Biochemist: The target is ribonuclease VapC: MNLLLDTHVWIWSVGSPDRVSTRARAALLKPRNTVALSPVSIWEALLLAEKGRVELAPDPWWWIRSALATWPMRELPLTHEVALRSRSVRLPHDDPADRFIAATAMVHGFTLVTADRTLLECPDIRVLPAT

The starting antibody Fv, with its heavy chain (HC) and light chain (LC) each numbered sequentially, is: VH: QVQLVQSGAEVKKPGASVKVSCKASGYIFTNYEIEWVRQAPRQGLEWMGEIQNDDDPPRLNQKFKDRVTMTRDTSTSTVYMELSSLRSEDTAVYYCARGNDFDYLEYWGQGTLVTVSS VL: DIVMTQTPLSLSVTPGQPASISCRSSQSLSYRDGITYLYWYLHKPGQPPQLLIYELSNRLSGVPDRFSGSGSGTDFTLKISRVEAEDVGVYYCMQDFALPDTFGGGTKVEIK

In silico complex, binder last:
């Protein structure tokens, strides 16, 4: 399987792996699977830390660099096609990060690993529950 | 409903090639890999490889690497497996299969009998 | 490649009696996640292979509870508590822990 992590699942997988289900952790660790991250998730992690919604110790910049060095993942780029598709993906809400991440999964043919119900119910993408 | 419909049976001579098609329906074709498994009468089930749902090259069983080509046509939702330099031991039923959401091979084509006879 | 060795090659069973099929892998099929990447398939003549058991011991939806998988390390077992006529076919163990996916040699189950 080719797996794309949403931002919270990425943060949990690095810092709080017990918050990720046994099933999802198995998929992330299975040697034949590819695990990827969008640049949008790095941007969103910085924003969430700035808003006090996640704690990325000792500071968000250092945490993100350390996480990527410790668990390298395939980068799925934010292309022109991803940007175009972000406005056609069928989501009930207009959260920019969710739209870009869902569009990234759709364009690159990756399975999105998420706990967010609206992403899990998106008809345009393949999903795997994180919890 | 996920369906995989394969091309019909073929009879080939040793040294020829065969190209088996697998037409997918009932799901978003570009969201899932397709795998090929064959069943020989005396050798059992054998994994041949998988064609990726993106632009990555197919993952092939080294046993077949030099003889097997896997391609896809997204406009027709069809996957192809071509096996060249056929031998009598290549006589088998060839299956395409798709994994479920946990990548377990739950959905199978009906099979294509390829007979290689001198 | 991971070699999967099945025993016996064939099994003749009186209807209603239990059957047991063994599978051994050339290496562990487990990772630190605690998941064992072992599967059991049934292949009936004229039908595609049918997945019965995934990840060692979990029955796929719709598979009768008379089928059970177990094992540890490199030794695995499929048990059928009461063999029925519809259970006739060739049973395969399979691993997808590492590429290439590999199957056991098969165990033919017949009714006496």
């Amino acid at each position: 399987m080719n797996l794309l992590l949403d931002t919270h699942v990425w943060i949990w997988s690095v810092g709080s792996p017990d918050r990720v289900s046994t099933r999802a952790r198995a998929a992330l660790l299975k040697p034949r699977n590819t695990v990827a991250l969008s640049p949008v998730s790095i941007w969103e992690a910085l924003l969430l830390a700035e808003k006090g919604r996640v704690e990325l110790a000792p500071d968000p910049w250092w945490w993100i660099r350390s996480a990527l060095a410790t668990w390298p993942m395939r980068e799925l780029p934010l292309t022109h096609e991803v940007a175009l598709r972000s406005r056609s993906v069928r989501l009930p809400h207009d959260d920019p990060a969710d739209r870009f991440i869902a569009a990234t999964a759709m364009v690159h043919g990756f399975t999105l690993v998420t706990a967010d119900r609206t992403l899990l119910e998106c008809p345009d993408i393949r999903v795997l529950p994180a919890t | 409903q996920v369906q995989l419909v394969q091309s019909g049976a073929e009879v080939k001579k040793p040294g020829a090639s065969v190209k088996v098609s697998c037409k997918a329906s009932g799901y978003i074709f570009t969201n899932y890999e397709i795998e090929w498994v064959r069943q020989a009468p005396r050798q059992g089930l054998e994994w041949m490889g998988e064609i990726q749902n993106d632009d990555d090259p197919p993952r092939l069983n080294q046993k077949f690497k030099d003889r097997v080509t896997m391609t896809r046509d997204t406009s027709t939702s069809t996957v192809y497996m071509e096996l060249s330099s056929l031998r009598s031991e290549d006589t088998a039923v060839y299956y395409c299969a798709r994994g479920n959401d946990f990548d377990y091979l739950e959905y199978w084509g009906q099979g294509t009998l390829v007979t290689v006879s001198s | 490649d991971i070699v999967m060795t099945q025993t016996p090659l064939s099994l003749s069973v009186t209807p209603g009696q239990p059957a047991s099929i063994s599978c051994r892998s050339s290496q562990s099929l487990s990772y630190r996640d605690g998941i064992t990447y072992l599967y059991w398939y049934l292949h009936k003549p004229g039908q595609p292979p049918q997945l019965l058991i995934y990840e060692l011991s979990n029955r796929l939806s719709g598979v009768p509870d008379r089928f059970s998988g177990s094992g540890s390390g490199t030794d695995f077992t499929l048990k059928i508590s009461r063999v029925e006529a519809e259970d006739v076919g060739v049973y395969y163990c399979m691993q997808d822990f590492a590429l290439p996916d590999t199957f056991g040699g098969g165990t033919k189950v017949e009714i006496k």

Structural biologist: Every structure and outcome here reflects a computed prediction of the interface rather than a laboratory measurement.

Biochemist: The first candidate is HC D103S. What happens?

Structural biologist: HC Asp103 rests against target Met1 and hydrogen-bonds to its backbone. With serine, predicted affinity is lower. No reliable binding pose emerges, so I can only infer that the shorter, neutral side chain holds Met1 less well.

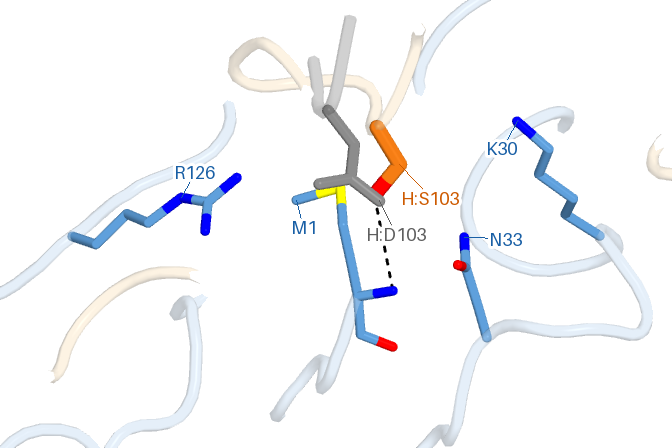
HC D103S is shown near target Met1 and Arg126, with the old side chain gray, the new one orange and target residues blue. In every panel, a dashed line is a polar contact in that particular model; the discussion ignores those that don't recur across predictions.

Biochemist: What about LC D101Q?

Structural biologist: LC Asp101 forms a salt bridge with target Arg32. Predicted affinity is far lower after this mutation. The complex is uncertain, but glutamine has no charge, which suggests that the arginine needs an acidic partner here.

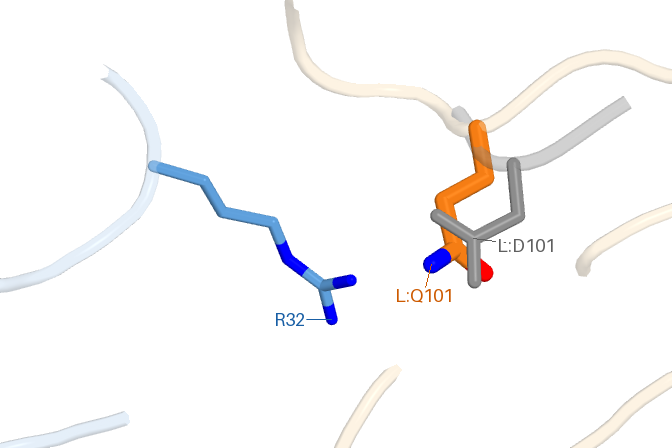
LC D101Q is shown beside target Arg32.

Biochemist: And LC Y31R?

Structural biologist: LC Tyr31 lies against target Leu29. Arginine gives lower predicted affinity, and its placement is unclear. A flexible, charged side chain probably covers leucine less well than an aromatic ring does.

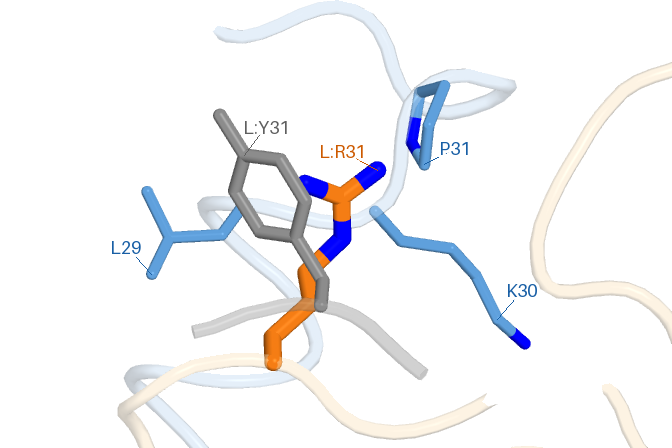
LC Y31R appears with target Leu29, Lys30 and Pro31.

Biochemist: How does HC D101E + HC D103H + LC E55Q + LC F97L fare?

Structural biologist: HC Asp101 hydrogen-bonds through its backbone to target Arg126, and HC Asp103 holds target Met1. LC Glu55 pairs with target Arg23, while LC Phe97 grazes target Pro31. Together the mutations leave predicted affinity far lower, with no dependable pose. Removing two negative charges near a basic surface may contribute, but I cannot single out one mutation.

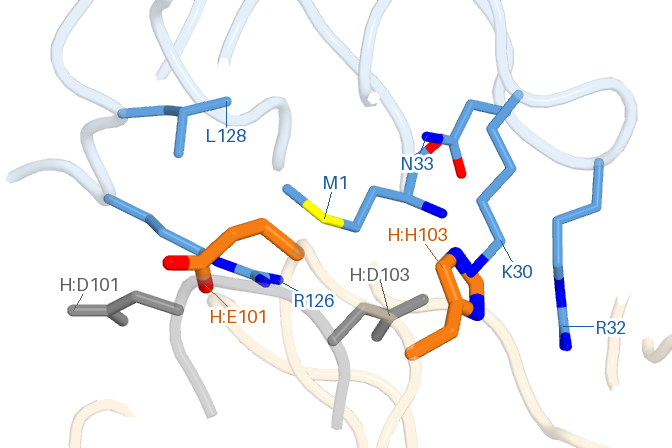
HC D101E + HC D103H is overlaid on the earlier design's pose, near target Met1, Arg126 and Leu128.

Biochemist: What does LC D101P do?

Structural biologist: It replaces the same aspartate that pairs with target Arg32. Predicted affinity is again far lower, and the geometry is unresolved. Proline may distort the loop, but since glutamine also fares badly, the missing charge is the simpler explanation.

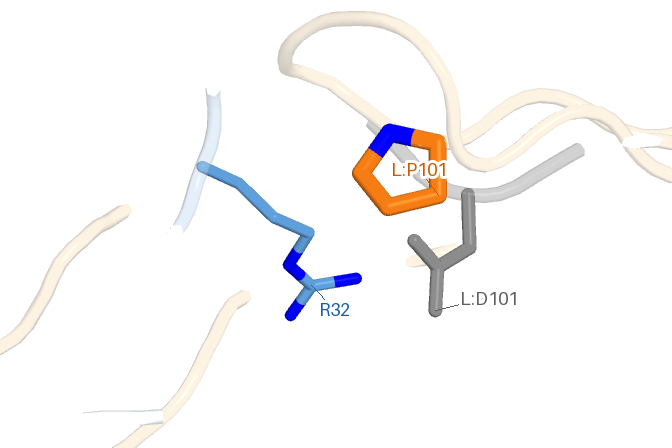
LC D101P is drawn next to target Arg32.

Biochemist: What comes of HC N31F?

Structural biologist: HC Asn31 sits against target Arg126. Predicted affinity is higher, so this replaces the start as the best design so far. Phenylalanine spreads across target Asp124, Ile125 and Arg126, and its backbone hydrogen-bonds to that arginine. The broader packing apparently outweighs some losses: HC Asn100 and HC Asp101 give up backbone bonds to target Arg126, and HC Phe102 leaves target Leu128.

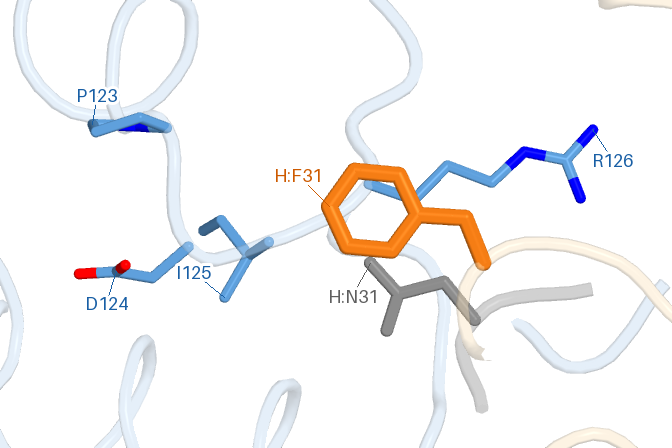
HC N31F is shown with target Asp124, Ile125 and Arg126.

Biochemist: On that background, what about LC Y37W?

Structural biologist: LC Tyr37 hydrogen-bonds to the backbone of target Ala26 and leans on target Lys30. Tryptophan brings higher predicted affinity and is kept. It packs against both residues, so its larger ring seems worth more than the hydroxyl's bond. Elsewhere, HC Asp101 and HC Phe102 recover their lost contacts, and HC Asp103 gains a salt bridge to target Arg126.

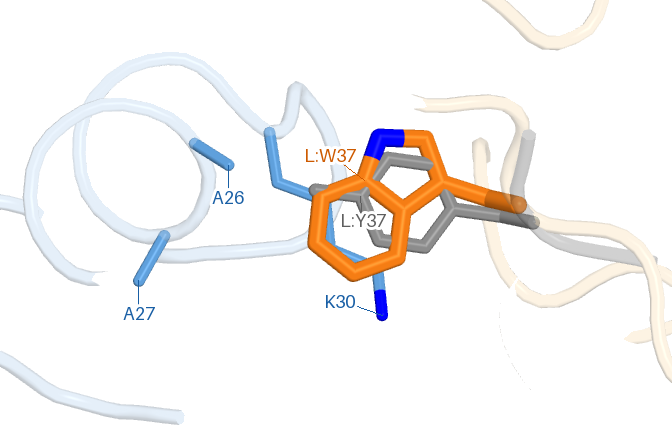
LC Y37W appears beside target Ala26, Ala27 and Lys30.

Biochemist: How about HC F31E + HC Q52F + HC D103G + LC W37Q?

Structural biologist: HC Phe31 covers target Asp124 through Arg126, and HC Gln52 brushes target Asn2. HC Asp103 holds target Met1 and Arg126, while LC Trp37 covers target Ala26 and Lys30. This candidate has lower predicted affinity. HC Phe52 gains packing against target Asn2, Gly109 and Phe110, but HC Glu31 loses target Asp124 and HC Gly103 hardly reaches its old partners. LC Gln37 hydrogen-bonds to target Lys30 but leaves Ala26. The combined losses probably outweigh the gains.

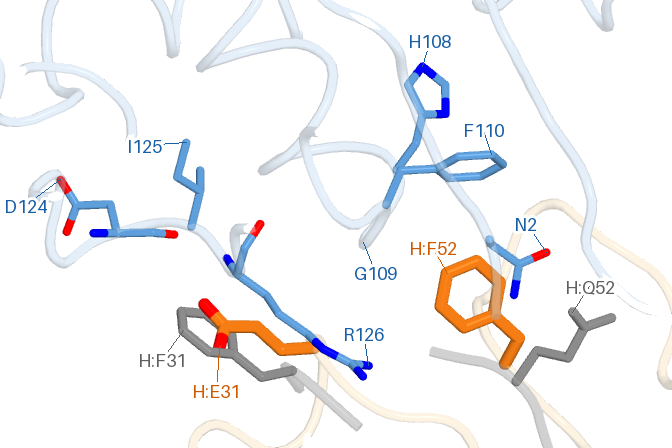
HC F31E + HC Q52F is shown with target Asn2, Gly109, Phe110 and Asp124 through Arg126.

Biochemist: And LC W37D alone?

Structural biologist: The tryptophan spans target Ala26 and Lys30, and predicted affinity is lower without it. Aspartate makes a salt bridge to Lys30 but loses Ala26, suggesting that the charge pair does not repay the lost packing.

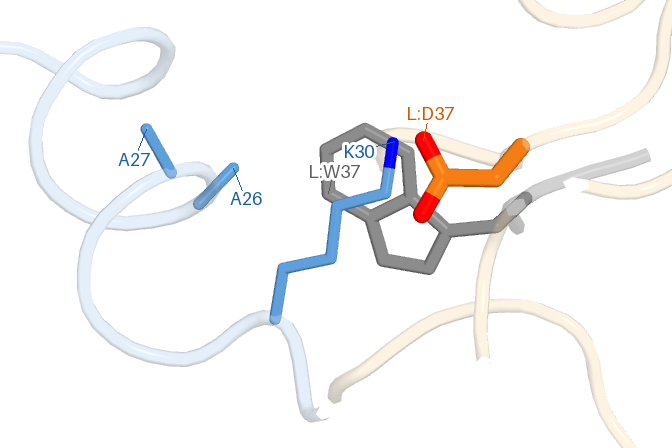
LC W37D is drawn with target Ala26, Ala27 and Lys30.

Biochemist: What happens with HC E33L + HC D103N + LC W37Y + LC D96Y?

Structural biologist: HC Glu33 and HC Asp103 both pair with target Arg126, the latter also holding target Met1. LC Trp37 covers target Ala26 and Lys30, and LC Asp96 pairs with that lysine. Predicted affinity comes out far lower, and no pose can be trusted. Losing three salt bridges and the larger ring is a plausible cause, though their shares are unknown.

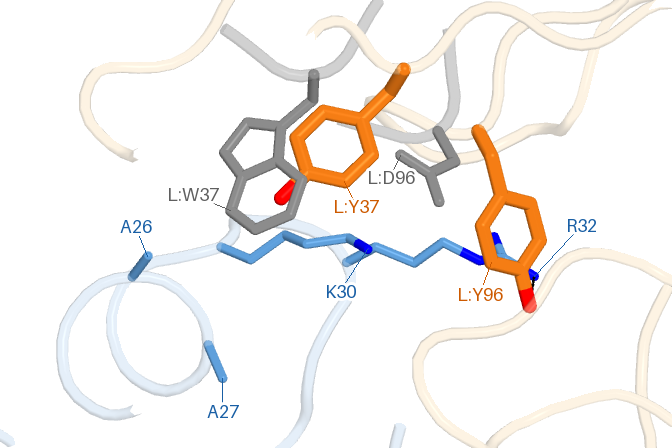
LC W37Y + LC D96Y appears near target Ala26, Lys30 and Arg32.

Biochemist: What is the effect of HC D54N?

Structural biologist: HC Asp54 only skims target Asn2, His108, Gly109 and Phe110. With asparagine, predicted affinity is higher, and the mutation joins the best design so far. It hydrogen-bonds to the backbone of target His108, probably because an amide can donate a hydrogen to a carbonyl, which a charged aspartate cannot.

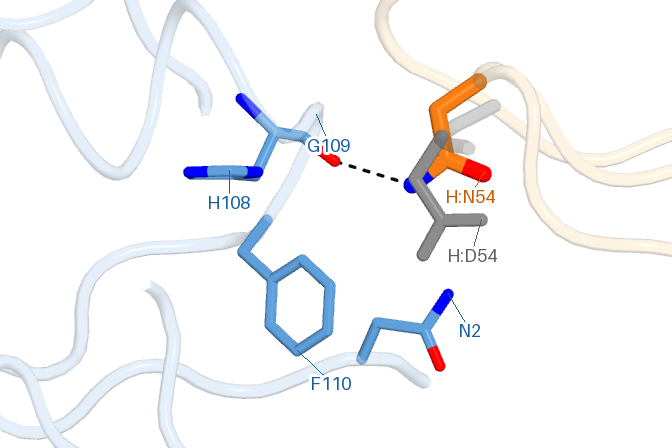
HC D54N is shown among target Asn2, His108, Gly109 and Phe110.

Biochemist: How does HC Y104V + LC R32D + LC W37E + LC A98V compare?

Structural biologist: HC Tyr104 hydrogen-bonds to target Arg23, and LC Arg32 sits near the similarly charged target Arg25. LC Trp37 covers target Ala26 and Lys30, while LC Ala98 has no consistent partner. Predicted affinity is about the same, so none is kept. HC Val104 loses contact, LC Glu37 pairs with target Lys30, and LC Val98 meets target Pro31. New contacts and reduced repulsion may offset the lost rings.

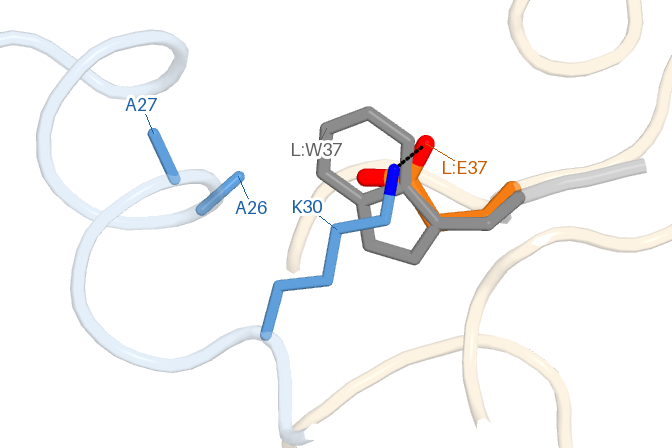
LC W37E is drawn beside target Ala26, Ala27 and Lys30.

Biochemist: And HC F102L + HC Y104A + LC I35V + LC D96N?

Structural biologist: HC Phe102 lies against target Arg23 and Leu128, and HC Tyr104 bonds to that arginine. LC Ile35 touches target Ala26. LC Asp96 contacts target Arg32 and holds target Lys30 by a salt bridge and a backbone hydrogen bond. Predicted affinity is higher, and all four are carried forward.

HC Ala104 makes no lasting contact, but target Arg23 now bonds to the backbone of HC Leu102 and packs against LC Val35 and LC Trp37. LC Asn96 hydrogen-bonds to target Lys30, and HC Arg59 gains bonds to target Asn2 and Thr34. Smaller side chains may let the loops settle around Arg23, though this candidate isolates no single cause.

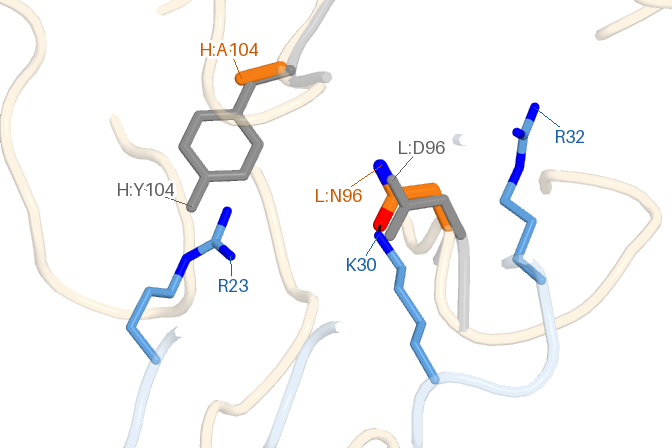
HC Y104A + LC D96N appears with target Arg23, Lys30 and Arg32.

Biochemist: What about HC E35W?

Structural biologist: HC Glu35 forms a salt bridge with target Arg32. The result is lower predicted affinity. Tryptophan lies against the arginine, but presumably cannot substitute for the opposite charge. HC Leu102 also loses its bond to target Arg23.

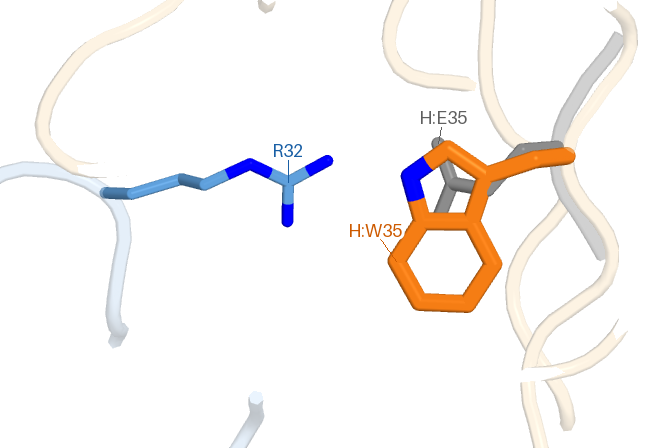
HC E35W is shown next to target Arg32.

Biochemist: What does the reversion LC N96D do?

Structural biologist: LC Asn96 hydrogen-bonds to target Lys30 through both backbone and side chain. Predicted affinity is essentially unchanged, so asparagine stays. Aspartate restores the salt bridge and touches target Arg32, yet either residue seems adequate. The earlier gain therefore probably comes from somewhere among the other three mutations.

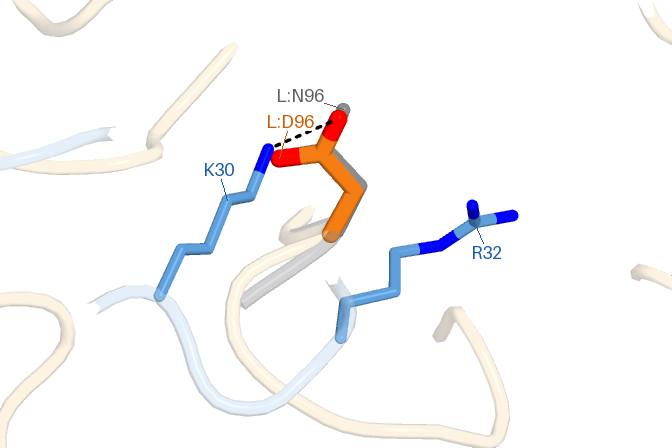
LC N96D is drawn with target Lys30 and Arg32.

Biochemist: And LC L99I?

Structural biologist: LC Leu99 rests against target Arg32. Predicted affinity holds about level, and leucine is retained. Isoleucine makes the same contact, likely because it is similar in size and equally nonpolar.

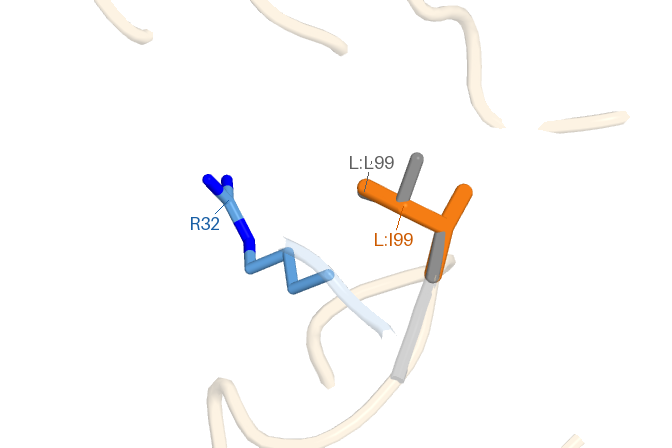
LC L99I appears beside target Arg32.

Biochemist: Which design is best overall?

Structural biologist: The one carrying HC N31F + HC D54N + HC F102L + HC Y104A + LC I35V + LC Y37W + LC D96N. Its predicted affinity is far higher than the starting design's, and its interface is modelled with confidence. Its sequence is: VH: QVQLVQSGAEVKKPGASVKVSCKASGYIFTFYEIEWVRQAPRQGLEWMGEIQNNDDPPRLNQKFKDRVTMTRDTSTSTVYMELSSLRSEDTAVYYCARGNDLDALEYWGQGTLVTVSS VL: DIVMTQTPLSLSVTPGQPASISCRSSQSLSYRDGVTWLYWYLHKPGQPPQLLIYELSNRLSGVPDRFSGSGSGTDFTLKISRVEAEDVGVYYCMQNFALPDTFGGGTKVEIK

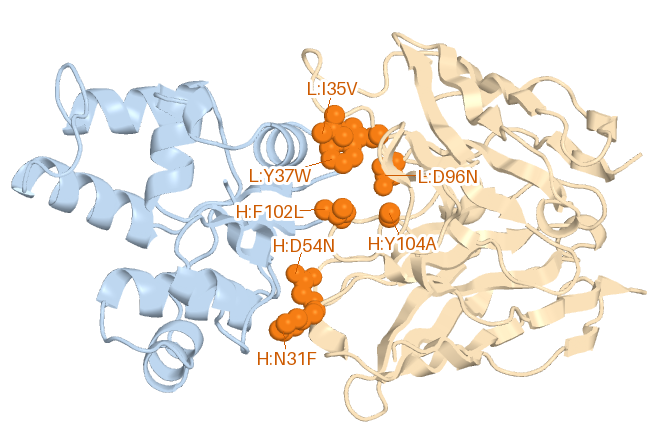
The whole final complex shows VapC in pale blue and the antibody in pale orange, with side chains that differ from the start as orange spheres.

Biochemist: So what does VapC want from a binder?

Structural biologist: The predictions favor acidic side chains facing its arginines. The clearest case is target Arg32, held by LC Asp101 and HC Glu35, alongside the untested HC Glu50. HC Glu33 pairs with target Arg126 and LC Glu55 with target Arg23, although their importance is probed only in combined mutations. Aspartate is also preferred at HC 103, beside target Met1.

Around those charges, the predictions favor aromatic packing: HC Phe31 over target Asp124 through Arg126, LC Trp37 along target Arg23, Ala26, Ala27 and Lys30, and LC Tyr31 against target Leu29. They also favor a hydrogen-bond donor at HC 54 for the backbone of target His108 and, as a group, smaller residues at HC 102, HC 104 and LC 35. LC 96 accepts asparagine or aspartate, and LC 99 leucine or isoleucine.

They argue against removing the acids around target Arg32, stripping several salt bridges at once, or trading a well-packed ring for a charge alone.